Biochemist: The target is the ribonuclease E inhibitor RraB from Alteromonadaceae: MVAAKLERIANSGIDISGAHEVEFEFLVNTQKLAKDLVRHFYHPDNSMRTAIKKNRSHSGYIVKLRIDSYLTIKAISENLVWLNKKAKSNFAELESWRVVLRT

The starting nanobody, numbered sequentially like the target, is: QVQLVESGGGLVQAGGSLRLSCAASGSTSSIEEWGWYRQAPGKQREVVATSSRGGSPKYADSVKGRFTISRDNDKNTVDLQMNNLKPEDTADYYCRAVVSISEDIEVYYWGQGTQVTVSS

Predicted complex (target, then binder):
Amino acid sequence: MVAAKLERIANSGIDISGAHEVEFEFLVNTQKLAKDLVRHFYHPDNSMRTAIKKNRSHSGYIVKLRIDSYLTIKAISENLVWLNKKAKSNFAELESWRVVLRT
Amino acid sequence: QVQLVESGGGLVQAGGSLRLSCAASGSTSSIEEWGWYRQAPGKQREVVATSSRGGSPKYADSVKGRFTISRDNDKNTVDLQMNNLKPEDTADYYCRAVVSISEDIEVYYWGQGTQVTVSS
Repeated sequence: MVAAKLERIANSGIDISGAHEVEFEFLVNTQKLAKDLVRHFYHPDNSMRTAIKKNRSHSGYIVKLRIDSYLTIKAISENLVWLNKKAKSNFAELESWRVVLRT
Repeated sequence: QVQLVESGGGLVQAGGSLRLSCAASGSTSSIEEWGWYRQAPGKQREVVATSSRGGSPKYADSVKGRFTISRDNDKNTVDLQMNNLKPEDTADYYCRAVVSISEDIEVYYWGQGTQVTVSS
């Protein structure tokens, strides 16, 4: 649940106010499908940053997407709805998300 | 916490070589990705090379074939071998480590940087 995950993040002692970099992770069966998915995330303003990595334990691929988002139930849930829709359309599974902190 | 210390910067003539090194100390067991970034005066910081756990190294187009990133997970170090240096490679070079604290949280750690100046 989004609320429970946000609570765990807040309880870790980080300041969750304001915008943060959030990473979403997708499982994809082939490199071609991974590249196809990444094309849907391209924006010239670099607001959607992507990477493709081979899954170390399996034959598939991992697509990572980083965007800036507020750490609120509303913002994260809206992103998840949109990203799940994109994943289904591209034969991918949205597996997880996490916050990325800069020091 | 993780601390990163870069070394190996300096002044070099065009066509020359330098080797940058970055050593991590502290709680280093969860470093998932090493990176070298650079920032020239008046420009945005840009990626130069990255090395992720389980992935092939990636390079900016402007340095492919000239720069090589290598990592040593046992020593918690990452190096950047820079060959055939050009004046446009002049920049502050920064090491970055990406650490997973938990399944919910990653942290970027940055070094203080090392200056590379390539004279014509």

Structural biologist: Every structure and binding effect we discuss is computed rather than measured.

Biochemist: Do D104→N and E106→G in the nanobody's CDR3 sacrifice predicted binding strength?

Structural biologist: Yes, predicted strength falls below the starting design's, so that remains our reference. D104 forms salt bridges with target K5 and R8, and E106 with target R66. Both charges disappear, plausibly explaining why the variant has no reliable pose.

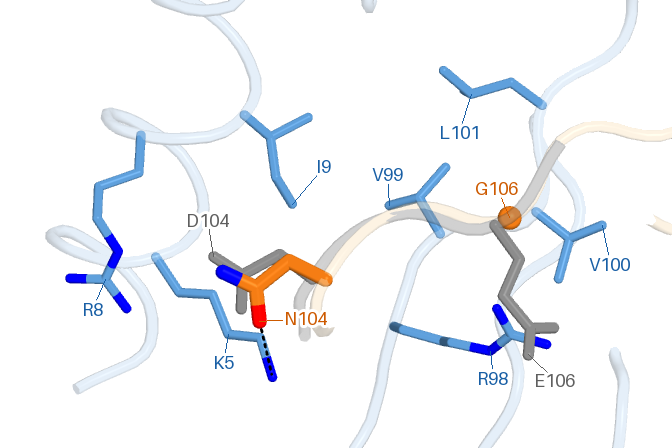
E106→G and D104→N near target K5, R8 and R98, with old side chains gray, new ones orange and target residues blue. These views use one predicted model apiece and draw its polar contacts as dashes; the discussion ignores those that don't recur across predictions.

Biochemist: What should we expect from I105→F?

Structural biologist: Likely impaired binding relative to the reference. I105 rests against the target's hydrophobic I9, V99 and L101. Phenylalanine is also hydrophobic, but its placement is uncertain; the ring may be too bulky.

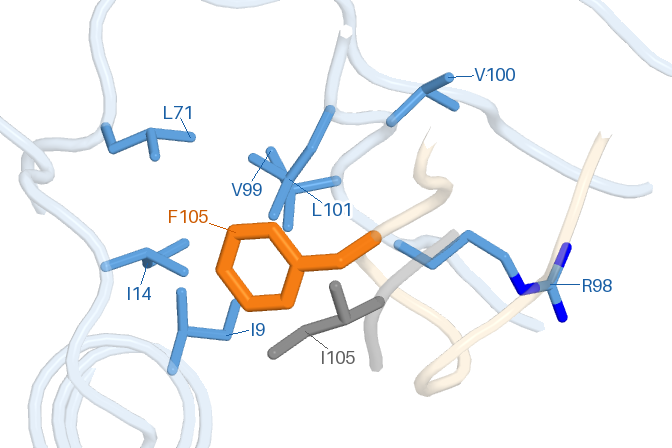
I105→F overlaid on the reference pose, near target I9, V99 and L101.

Biochemist: Do G54→S, D104→G and Y109→F weaken or strengthen binding?

Structural biologist: They weaken it, by prediction, and leave the pose unresolved. G54 in CDR2 only grazes the target, while Y109 leans on target T103. Losing D104's salt bridges is a plausible cause, though untested alone here.

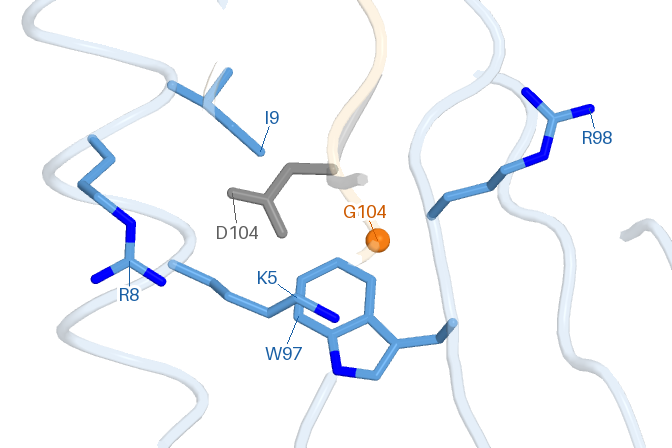
D104→G near target K5, R8 and I9.

Biochemist: How does the D104→Y variant compare with the reference?

Structural biologist: It is predicted to bind more weakly, with no dependable pose. A large neutral ring replaces the small acid paired with target K5 and R8, so charge, size or both may matter.

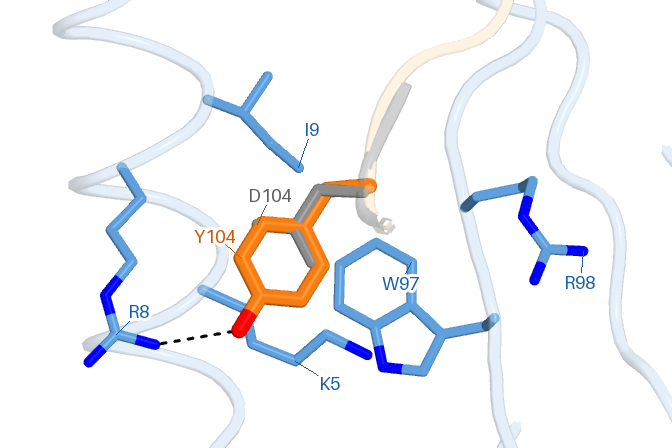
D104→Y near target K5, R8 and I9.

Biochemist: What is the expected outcome of E33→Q, E106→M and V107→F?

Structural biologist: Probably diminished binding. E33 in CDR1 has no stable contact, E106 pairs with target R66, and V107 touches target L101. Without a trustworthy model of the variant, I can't apportion the loss.

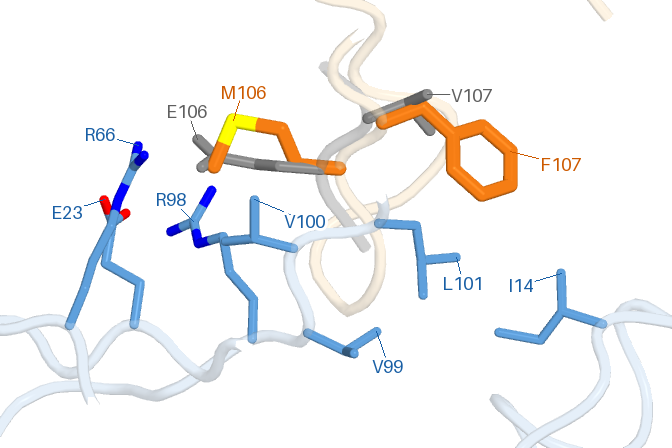
E106→M and V107→F near target E23, R66 and L101.

Biochemist: Do S52→Y and V107→F cost binding strength?

Structural biologist: Yes, predicted strength drops, and the pose is doubtful. S52 in CDR2 makes no lasting contact, while V107 lies against target L101. Either added ring might crowd its surroundings.

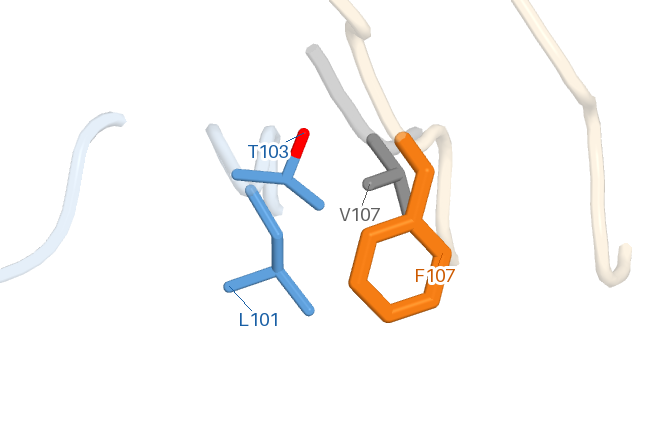
V107→F near target L101 and T103.

Biochemist: Give me the forecast for S52→T, I105→N and V107→L.

Structural biologist: Binding is likely impaired, and no clear pose emerges. The replacements at 52 and 107 are conservative, but polar asparagine seems ill-suited to target I9, V99 and L101. That is a suspicion only.

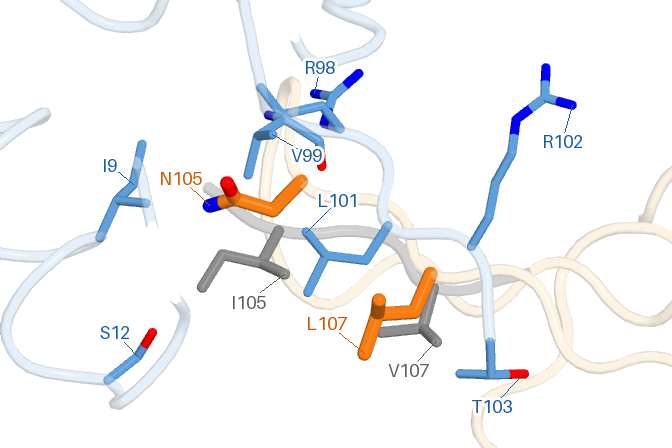
I105→N and V107→L overlaid on the reference pose, near target I9, V99 and L101.

Biochemist: Which way do G54→N, D104→G and Y108→W move binding?

Structural biologist: The prediction is that it weakens, with the pose undetermined. D104's charge goes again, and tryptophan lacks the hydroxyl with which Y108 can hydrogen-bond to target E21 and R66. Either could contribute, as could the new side chain at 54.

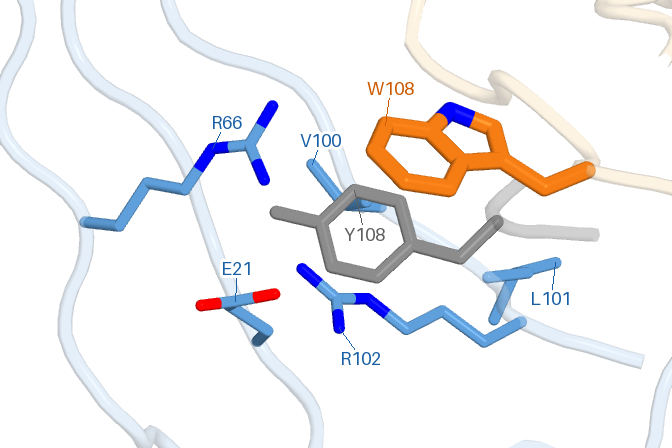
Y108→W near target E21, R66 and V100.

Biochemist: Describe how the R96→G variant binds.

Structural biologist: More weakly than the reference, computationally, and without a settled pose. R96 in CDR3 sits near target R66, a like charge, so the contacts don't explain this. Perhaps glycine loosens the loop's base.

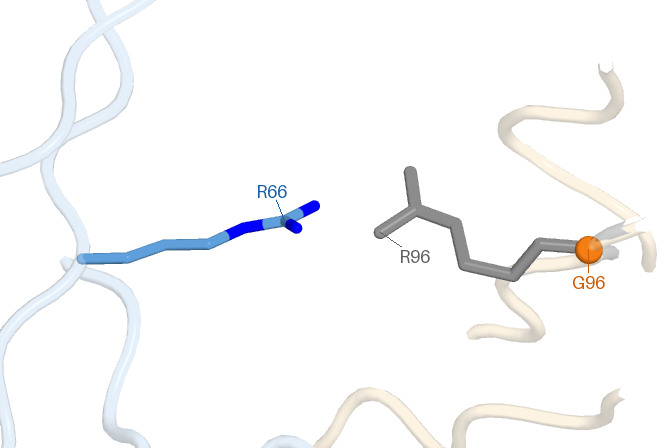
R96→G overlaid on the reference pose, near target R66.

Biochemist: What is the likely outcome of E103→Q and D104→T?

Structural biologist: Probably diminished binding, with no convincing pose. E103 hydrogen-bonds to target R98 through its backbone, which glutamine could also do. That points tentatively to D104's lost salt bridges.

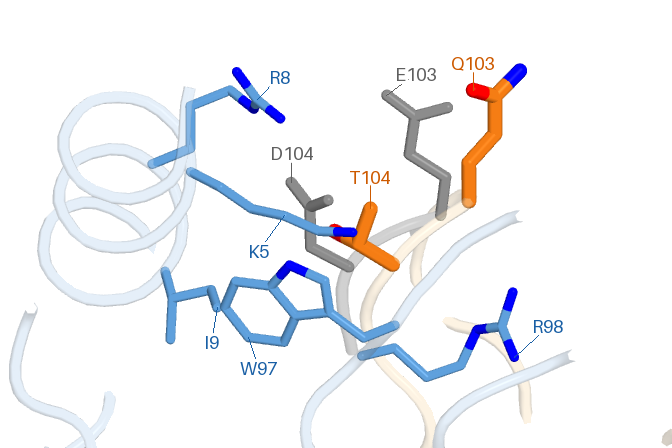
D104→T and E103→Q overlaid on the reference pose, near target K5, R8 and R98.

Biochemist: Do K58→D, Y108→P and Y109→Q sacrifice binding strength?

Structural biologist: No, predicted strength improves greatly, and this becomes the reference. K58 in CDR2 only skimmed the target; D58 hydrogen-bonds to the backbone of target T50. Proline gives up Y108's hydrogen bonds, and Q109 leaves target T103.

The pose shifts, however. Nanobody E33 gains a salt bridge with target R66, V47 meets target R49, and R53 parts from the like-charged target R56. This rearrangement may outweigh the losses, but no single replacement can be credited.

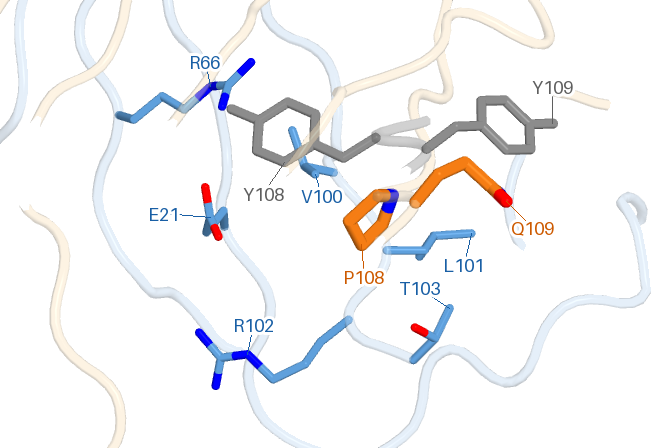
Y108→P and Y109→Q near target E21, R66 and T103.

Biochemist: What should we expect from S52→A, D104→A and I105→L?

Structural biologist: Likely much impaired binding relative to the new reference. Alanine 104 keeps the backbone pairing with target V99 but loses the salt bridges to K5 and R8, although leucine 105 still packs well. A52 loses its light contacts, and nanobody S56 loses its backbone bond to target I52. Both loops may contribute.

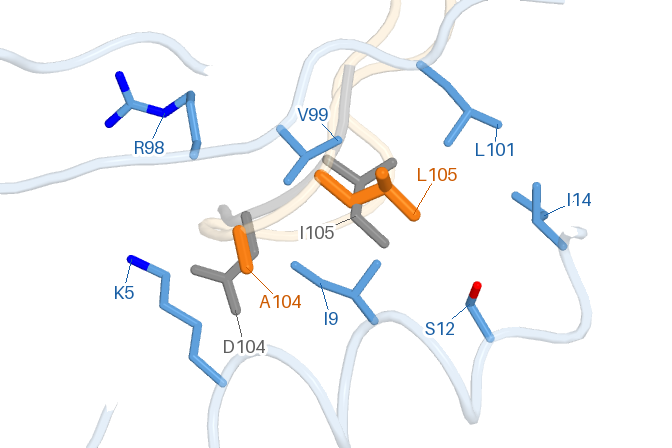
D104→A and I105→L near target K5, I9 and V99.

Biochemist: Do G55→L, S56→R and I105→V weaken or strengthen binding?

Structural biologist: They weaken it sharply in the prediction, leaving no credible pose. S56 hydrogen-bonds to the backbone of target I52, and G55 brushes target K53. Bulky replacements might disrupt that approach, while valine offers target I9 and L101 less surface.

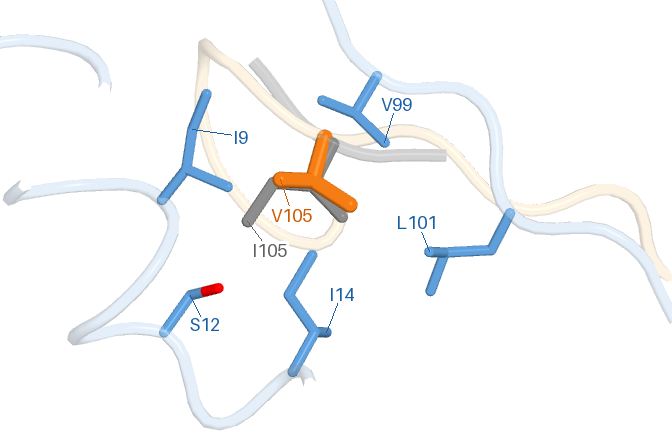
I105→V near target I9, V99 and L101.

Biochemist: How does E106→M alone compare?

Structural biologist: It is predicted to bind more tightly and becomes the reference. Glutamate paired with target R66 but sat near the acidic E23. Methionine packs against target E23, R98 and V100 and keeps the backbone bonds to V99 and L101, while nanobody E32 gains a salt bridge with target R98. Relieving repulsion seemingly outweighs the lost bridge. The earlier variant containing M106 had a different parent and additional replacements.

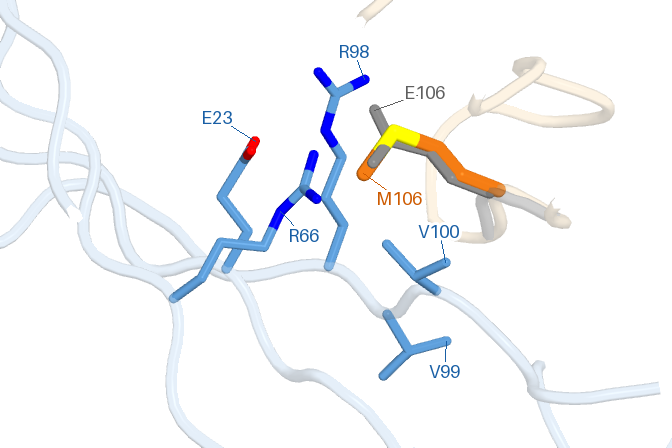
E106→M near target E23, R66, R98 and V100.

Biochemist: What is the expected outcome of E32→L, V98→L and I101→R?

Structural biologist: Probably greatly diminished binding. L32 loses the salt bridge to target R98, and nanobody E33 loses one to target R49. Leucine 98 still touches target V100, and arginine 101 gains a hydrogen bond to the backbone of target S12. The gains, including a bridge from D58 to target R49, apparently don't compensate.

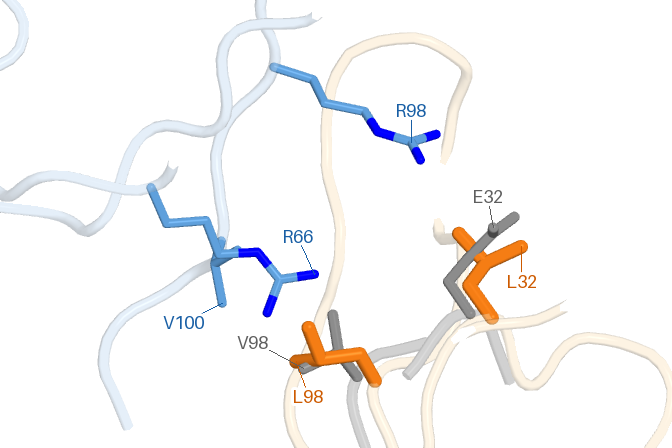
V98→L and E32→L near target R66, R98 and V100.

Biochemist: Does G54→D cost binding strength?

Structural biologist: Yes, a great deal is predicted to be lost. Glycine lightly touched target I52, K53 and K54; aspartate forms a salt bridge with target R56, while nanobody D61 loses its packing against target Y42. These contacts hardly explain so large a drop. The loop may need glycine's backbone freedom.

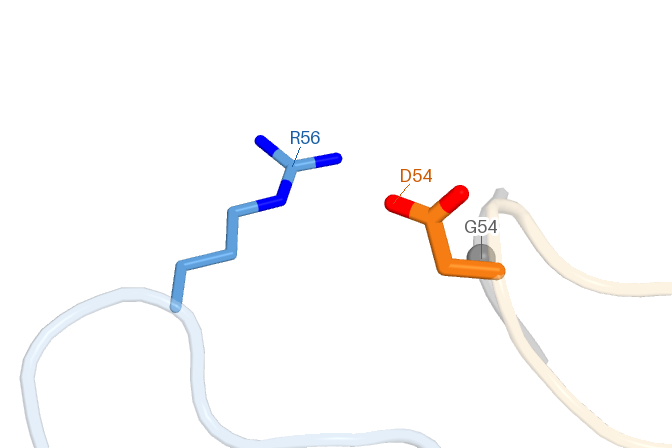
G54→D near target R56.

Biochemist: Give me the forecast for S56→G and D58→K.

Structural biologist: Likely impaired binding relative to the reference. G56 loses serine's hydrogen bonds to target I52. K58 still bonds to the backbone of target T50, but may repel target R49, which loses its contacts with nanobody E33 and V47. The two effects can't be separated.

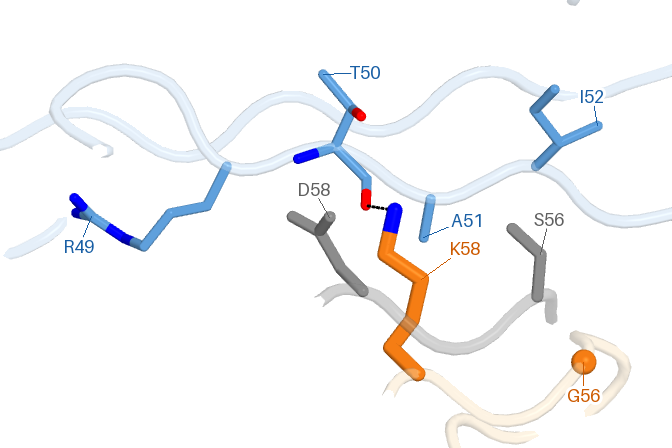
D58→K and S56→G near target R49, T50 and I52.

Biochemist: Do W34→M and R53→S weaken or strengthen binding?

Structural biologist: They strengthen predicted binding, and both are kept. Position 34 in CDR1 has no persistent target contact either way. R53 only grazed target K53, whereas S53 hydrogen-bonds to it through its backbone. Removing a positive charge there may help, despite losing E33's bridge to target R49 and D58's bond to target T50. An indirect effect of M34 is also possible.

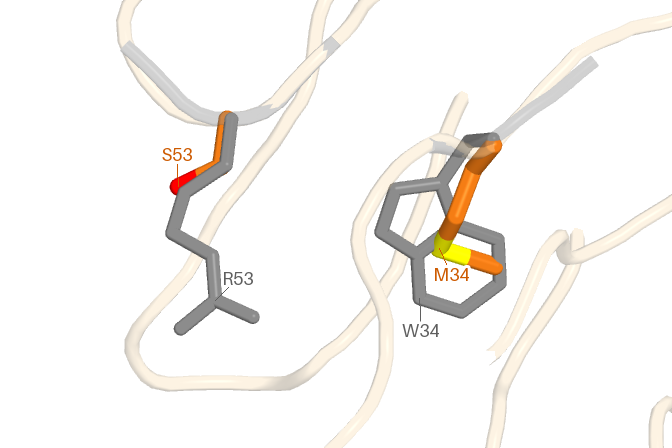
R53→S and W34→M, with no target residue close enough to be drawn.

Biochemist: Which design is best overall?

Structural biologist: That last variant, with a confidently modelled interface and far better predicted binding than the start. It carries W34→M, R53→S, K58→D, E106→M, Y108→P and Y109→Q: QVQLVESGGGLVQAGGSLRLSCAASGSTSSIEEMGWYRQAPGKQREVVATSSSGGSPDYADSVKGRFTISRDNDKNTVDLQMNNLKPEDTADYYCRAVVSISEDIMVPQWGQGTQVTVSS

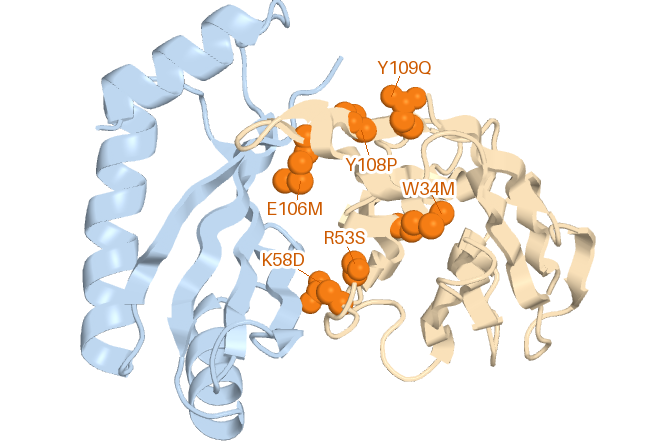
The final complex, target pale blue and nanobody pale orange, with side chains that differ from the start as orange spheres.

Biochemist: What does this target want from a binder?

Structural biologist: The predictions favor a CDR3 whose backbone pairs with target V99 and L101. Along it, they favor aspartate at 104 for target K5 and R8, isoleucine at 105 for target I9 and L101, and methionine at 106 beside target E23 and V100. Nanobody E32 and E33 meet target R98 and R66, and R96 pairs with target E21.

In CDR2, they favor glycine at 54, serines at 53 and 56 along target K53 and I52, and aspartate at 58 near target R49, though only the glycine was examined alone. Framework V47 and D61 add contacts with target R49 and Y42.

They disfavor tyrosine at 104, phenylalanine at 105, glycine at 96 and aspartate at 54, and every variant lacking D104's charge fares worse. Nor does a salt bridge guarantee improvement: predicted binding falls on gaining one at 54 and rises on giving one up at 106.